# Fitting a minibinder to a DtxR-type protein

How can a binder cover a greasy patch of protein while accommodating the charges around it? That was the problem posed by an HTH dtxR-type domain-containing protein from Candidatus Lokiarchaeota. Its largely helical site mixed leucine, isoleucine and phenylalanine, which favor burial, with glutamate and lysine, which need water or a polar partner.

The target sequence was: MMDLDYKVIKLIYRLEEPIKISYLSKKMLIAHSTLGSCIKRLKNKGYVNYEAYHEVKLTSKGSDLAKELFRHARLIETLLHYELGVKPELAHRESEKLNLLFSCETINKICKKYGHPKKCPCGEEILSSSHCICETEMRNKG

The starting minibinder, 75 residues long, was: NPNVSPATRRRLRREARRTANEIAARFKAKFKGLNAEEELEGEEREAQIAMRRRLVKMLRIILARFLFDQSVLEQ

The predicted pose of the binder on its target:
């Protein structure tokens, strides 16, 4: 997985609808050929599907990966803020660049260390994925 | 958990440190790439590089402690 692949997955997740490839190319300021290669990789890995009118949509696997990426980022943001004194906005932007450098095991230890927070320092919700579930949410399948 | 021998504790600590160093090395490599690719200049660039360097150092220490504590609990 390339950094661009994670950015595309997260952007499609935030848009919450099938989205035109041309719109993604324009919004991300990348060439159509570069985005096309990325979409092909994501399709082959089962993270996206093609829809009508040259649109793409996350699969359930793709949506779950997006949730995992956001969970990792928000908990790393929490670590940066409380341990290093980084302001919430900067901690948020920096954590977004790290993707899955930490394992889910390590992320869940961070979650436990800070008392299973529901929100990050900048006020966004801390999600769970099927592969990276907060211990307080283990009662039901995610 | 309460009956972990001193020899086992030393082995688990070495393993935790090794793993933490490996993770920190991945962070350092990621930051080196970001530092080279980002268009920041001057004092802002230097401040960001310094912050990332501090993060790598802090992560090594904290991760080693987390991994060791978890390993002891799993005994």
């Amino acid at each position: 997985m390339m950094d661009l692949d994670y950015k595309v997955i997260k952007l499609i997740y935030r848009l919450e609808e099938p989205i035109k490839i041309s719109y993604l190319s324009k919004k991300m300021l990348i060439a159509h050929s570069t985005l096309g290669s990325c979409i092909k990789r994501l399709k082959n890995k089962g993270y996206v599907n093609y829809e009508a009118y040259h649109e793409v949509k996350l699969t359930s696997k793709g949506s779950d990966l997006a949730k995992e990426l956001f969970r990792h980022a928000r908990l790393i943001e929490t670590l940066l803020h409380y341990e290093l004194g980084v302001k919430p906005e900067l901690a948020h932007r920096e954590s977004e660049k790290l993707n899955l450098l930490f394992s889910c095991e390590t992320i869940n230890k961070i979650c436990k260390k800070y008392g299973h927070p529901k929100k990050c320092p900048c006020g966004e919700e801390i999600l769970s994925s099927s592969h990276c579930i907060c211990e307080t949410e283990m009662r039901n399948k995610g | 958990n309460p009956n972990v021998s001193p020899a086992t504790r030393r082995r688990l600590r070495r393993e935790a440190r090794r793993t933490a160093n490996e993770i920190a090395a991945r962070f350092k490599a990621k930051f080196k790439g970001l530092n080279a690719e980002e268009e920041l200049e001057g004092e802002e660039r230097e401040a960001q590089i310094a912050m990332r360097r501090r993060l790598v150092k802090m992560l090594r220490i904290i991760l080693a402690r987390f991994l060791f504590d978890q390993s002891v609990l799993e005994q």

Every structure and effect here was predicted, and none came from a measurement. Each mutant was made from the best design so far, the incumbent, and compared with it.

## Q70→E

We begin in the binder's second helix, where Q70→E left predicted affinity about the same. Glutamine had rested against target K109. Glutamate kept that contact and added a salt bridge to target K112, which perhaps only repaid the cost of drawing the charges away from water. Q70 stayed.

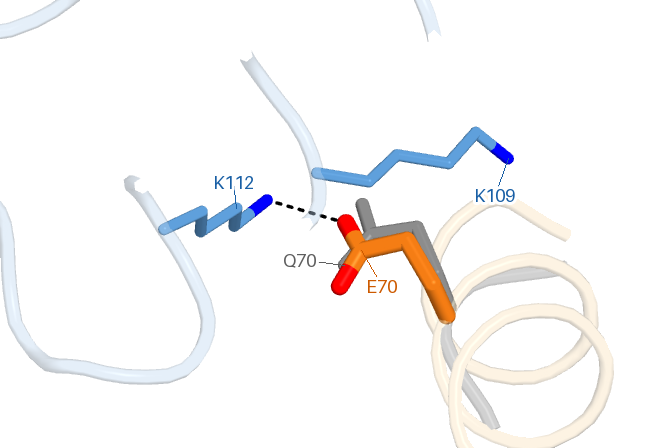
Q70→E beside target K109 and K112, with the old binder laid onto the new pose, the old side chain gray, the new one orange and target residues blue. Only one of the repeated predictions is pictured each time, with dashes for its possible hydrogen bonds; some don't hold up in repeat predictions, and the text doesn't count them.

## R52→H

With R52→H, also in the second helix, the mutant came out behind in the prediction. Arginine had formed a salt bridge with target E94, despite the nearby positive charge of target K97. Histidine, shorter and mostly neutral, probably could not sustain that pairing, although the mutant's placement was too uncertain to tell.

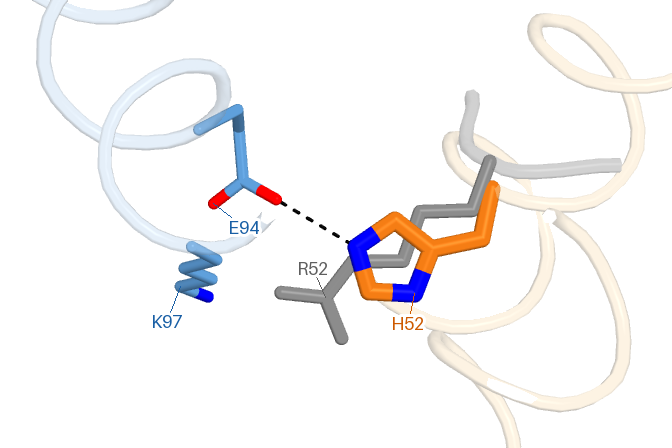
R52→H with target E94 and K97.

## L67→E

The edit L67→E made no real difference by the score. This second-helix leucine had only grazed target K109, whereas glutamate formed a salt bridge with it, and binder I62 picked up target L79. Added contacts did not amount to an advantage, and the incumbent stood.

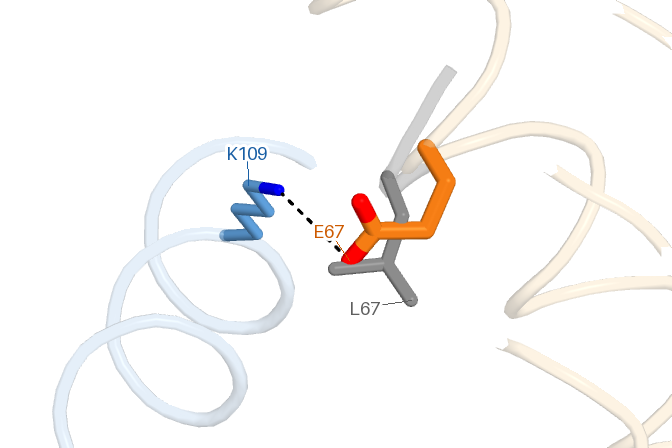
L67→E next to target K109.

## K30→W

Over in the first helix, K30→W decreased predicted affinity. Lysine had paired with the negative charge of target D3, and the mutant could not be positioned reliably. Losing the salt bridge, adding a bulky ring, or both may have been responsible.

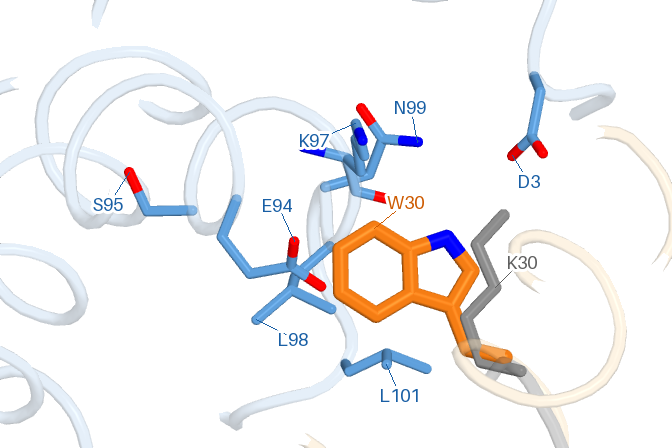
K30→W laid onto the earlier design's pose, among target D3, E94, S95, K97, L98, N99 and L101.

## R52→Q

Back at position 52, R52→Q was inferior by the score. Glutamine can make hydrogen bonds but has no charge to offer target E94, and no dependable binding mode emerged. Together, the histidine and glutamine mutants suggested that arginine's charge and reach mattered here.

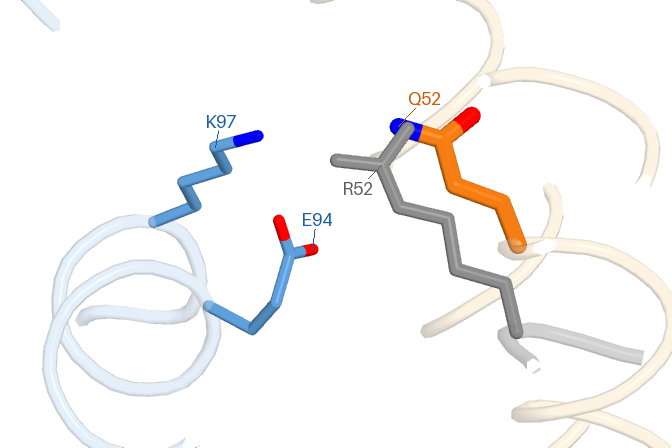
R52→Q near target E94 and K97.

## R26→W

The modelled interface deteriorated with R26→W. This first-helix arginine had lain against target L101, a reminder that charged side chains can also provide packing. A broad, rigid ring may have fitted less easily, but the mutant had no trustworthy pose in which to check that idea.

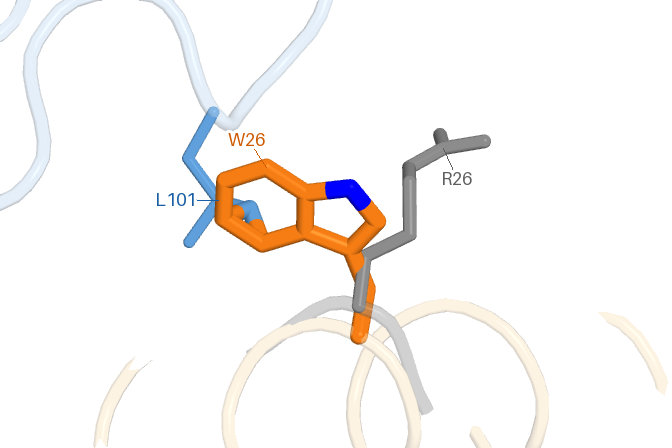
R26→W alongside target L101.

## F66→I

Predicted affinity increased greatly with F66→I in the second helix. Phenylalanine had touched target K109, I110 and K113, and isoleucine retained only the lysines. Elsewhere, however, binder L63 gained packing against target I110, binder L67 settled against target K109, and binder R54 hydrogen-bonded to the backbone of target L84. The smaller side chain plausibly let the whole helix seat better. This mutant became the incumbent.

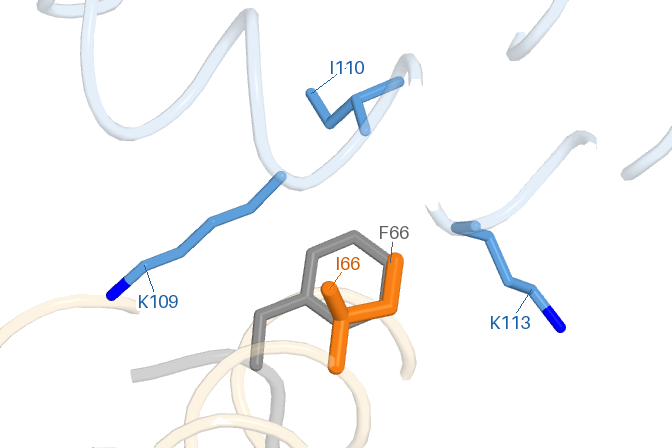
F66→I with target K109, I110 and K113.

## Q70→R

On that new background, Q70→R came out far behind in the prediction. Glutamine had both leaned on target K109 and hydrogen-bonded to its backbone. Arginine packed against target K109 and K112, but lost the hydrogen bond and brought a positive charge close to K112. Those costs apparently outweighed the extra packing, including that of binder M51 on target L90. Repulsion would also fit the earlier tolerance of glutamate here.

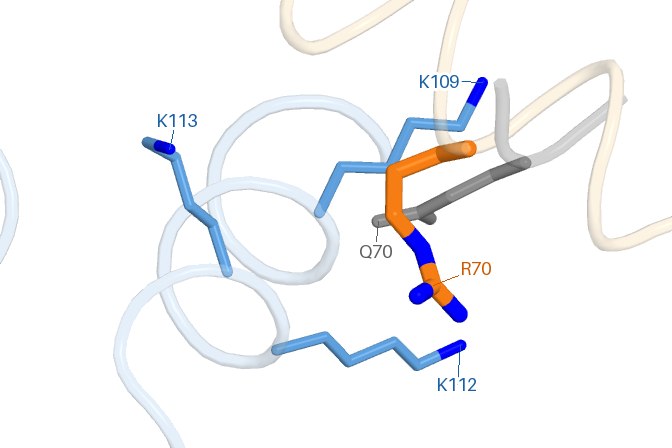
Q70→R among target K109, K112 and K113.

## L59→V

L59→V, in the second helix, was markedly inferior by the score. Leucine had pressed against target F102, which the shorter valine scarcely reached. Binder L55 also lost target L80, although binder R26 and Q70 gained contact with target L101 and K112, respectively. A loosening of the hydrophobic center seemed the likeliest explanation.

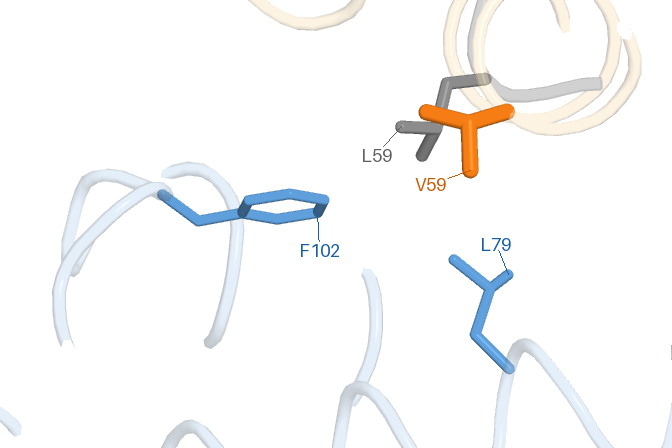
L59→V with target L79 and F102.

## L73→K

Near the end of the second helix, L73→K decreased predicted affinity. Leucine had made no lasting contact with the target, but lysine placed its charge near target K112. Repulsion probably made a liability of a position that had been outside the interface.

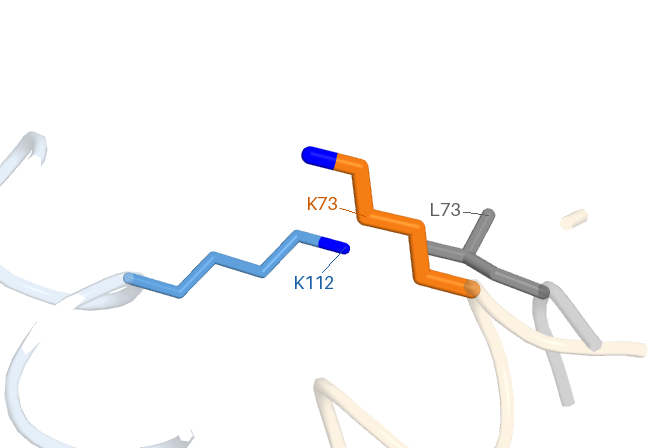
L73→K near target K112.

## F27→R

The modelled interface deteriorated sharply with F27→R. From the first helix, phenylalanine had nestled among target L98, L101 and F102, while the arginine mutant found no convincing placement. Those nonpolar side chains presumably offered nothing to compensate for burying a charge.

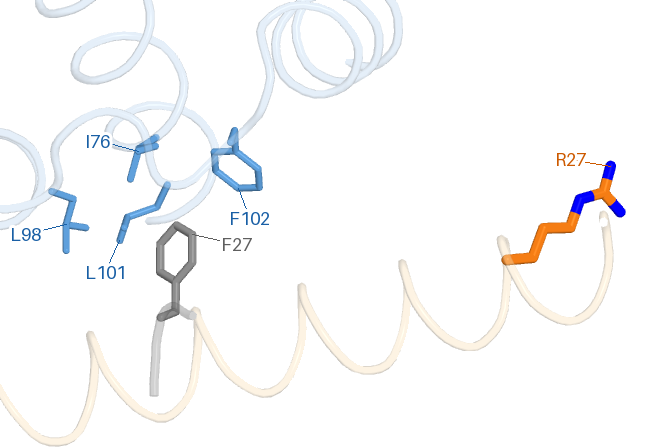
F27→R laid onto the earlier design's pose, with target I76, L98, L101 and F102.

## E38→W

In the binder's loop, E38→W put the mutant far behind in the prediction. Glutamate had made a salt bridge with target K97, which tryptophan cannot do, and the mutant's position on the target was unresolved. The charge pair may have been an important anchor, though the ring's bulk could also have contributed.

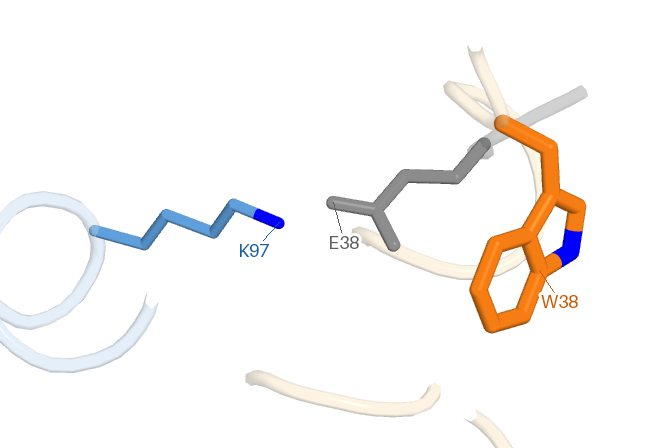
E38→W beside target K97.

## L55→R

Predicted affinity decreased steeply with L55→R. This second-helix leucine had sat against target L80 and L84, and with arginine the complex could not be modelled with confidence. As at binder position 27, a long, charged side chain seemed poorly suited to oily surroundings.

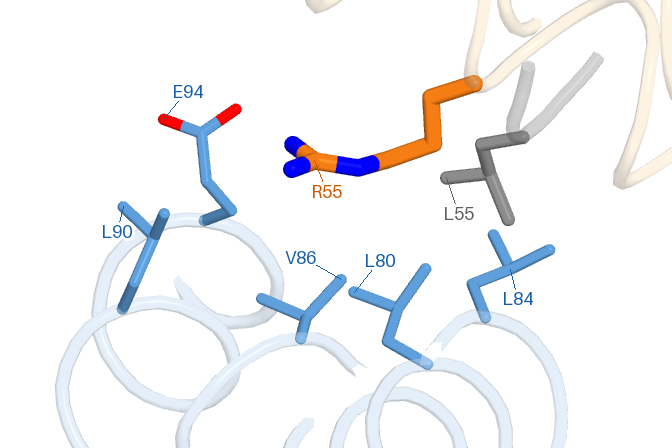
L55→R among target L80, L84, V86, L90 and E94.

## L55→I

At the same position, L55→I improved the modelled interface. Isoleucine kept the hydrophobic contacts with target L80 and L84. Binder M51 gained target L90 and binder Q70 gained target K112, while binder L59 lost its packing on target F102. Branching closer to the backbone may have adjusted the fit, but these mixed changes did not clearly explain the gain. The edit joined I66 in the incumbent.

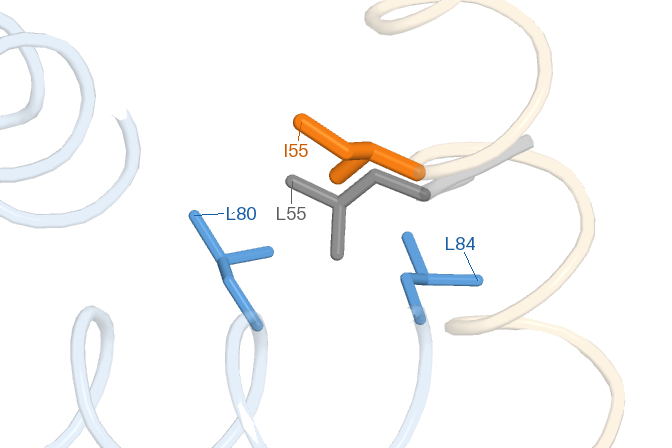
L55→I with target L80 and L84.

## I62→K

Further along the second helix, I62→K came out ahead in the prediction. Isoleucine had simply rested on target E83. Lysine preserved that packing, formed a salt bridge with the glutamate and hydrogen-bonded to its backbone, so its hydrocarbon stem and charged tip both appeared useful. Binder L59 also regained target F102, and binder E74 paired with target K109. K62 was carried forward.

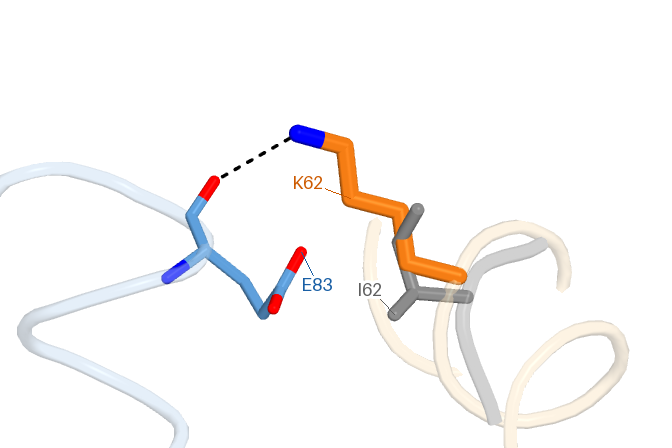
I62→K next to target E83.

## K62→H

The mutant carrying K62→H was far inferior by the score. Histidine only brushed target E83, giving up the salt bridge and hydrogen bond, and binder E74 lost its pairing with target K109. Binder R65 formed its own bridge to target E83, evidently without making up the difference. Of the side chains tried at 62, only lysine seemed to combine suitable length and charge.

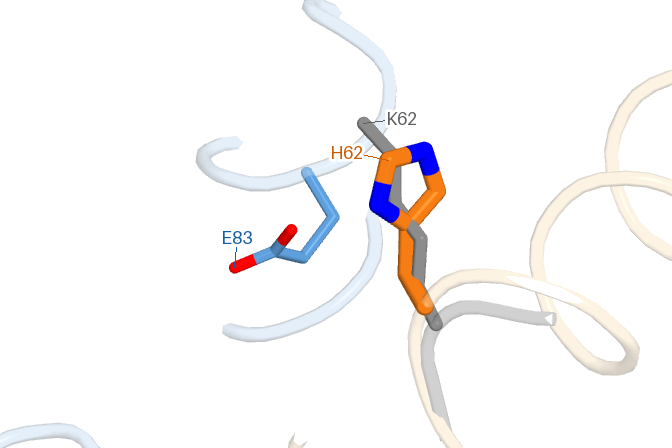
K62→H beside target E83.

## I66→V

With I66→V, predicted affinity decreased. Valine touched target K113 just as isoleucine had, so the local contacts offered little explanation, although the bridge between binder E74 and target K109 disappeared. Taken with phenylalanine, this suggested a preference for intermediate size at 66. The incumbent kept isoleucine.

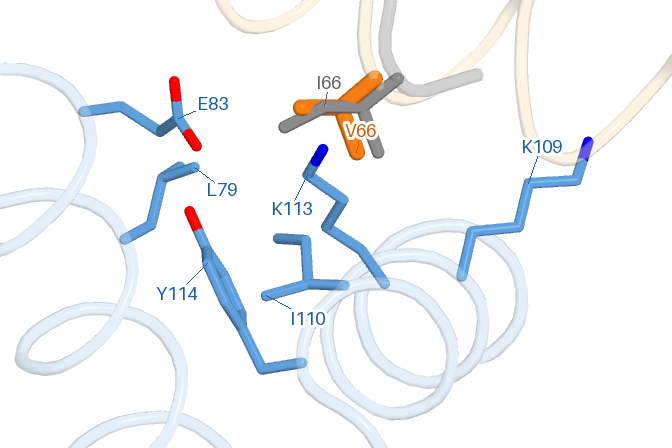
I66→V among target L79, E83, K109, I110, K113 and Y114.

## L55→I, I62→K and F66→I together

The best design overall carried these three edits, all in the second helix. It came out far ahead of the start in the prediction, and its interface was modelled with confidence.

Its sequence was: NPNVSPATRRRLRREARRTANEIAARFKAKFKGLNAEEELEGEEREAQIAMRRRIVKMLRIKLARILFDQSVLEQ

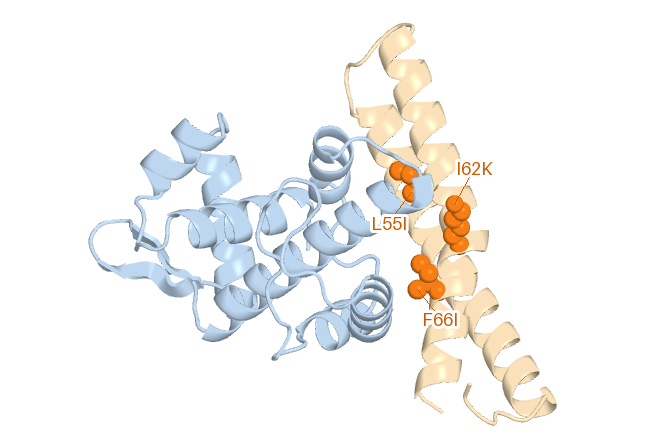
The whole final complex, with the target pale blue, the binder pale orange and the side chains changed by L55→I, I62→K and F66→I as orange spheres.

So what did this target want from a binder? At the center, the predictions favored nonpolar side chains of particular shapes. Binder F27 covered target L98, L101 and F102, binder I55 met target L80 and L84, and binder L59 reached target F102. At binder position 66, against target K113, isoleucine was preferred to both the larger phenylalanine and the smaller valine.

Around that center, the predictions favored complementary charges: binder K30 with target D3, binder E38 with target K97, binder R52 with target E94, and binder K62 with target E83. Salt bridges brought no automatic reward, however, since those introduced at binder positions 67 and 70 changed little.

The things to avoid, by these predictions, were arginine at the binder's hydrophobic positions 27 and 55, shortening to valine at 59, tryptophan at 26, 30 or 38, and loss of the long positive side chains at 52 and 62. They also disfavored positive charge at binder positions 70 and 73, where the helix ran past target K112.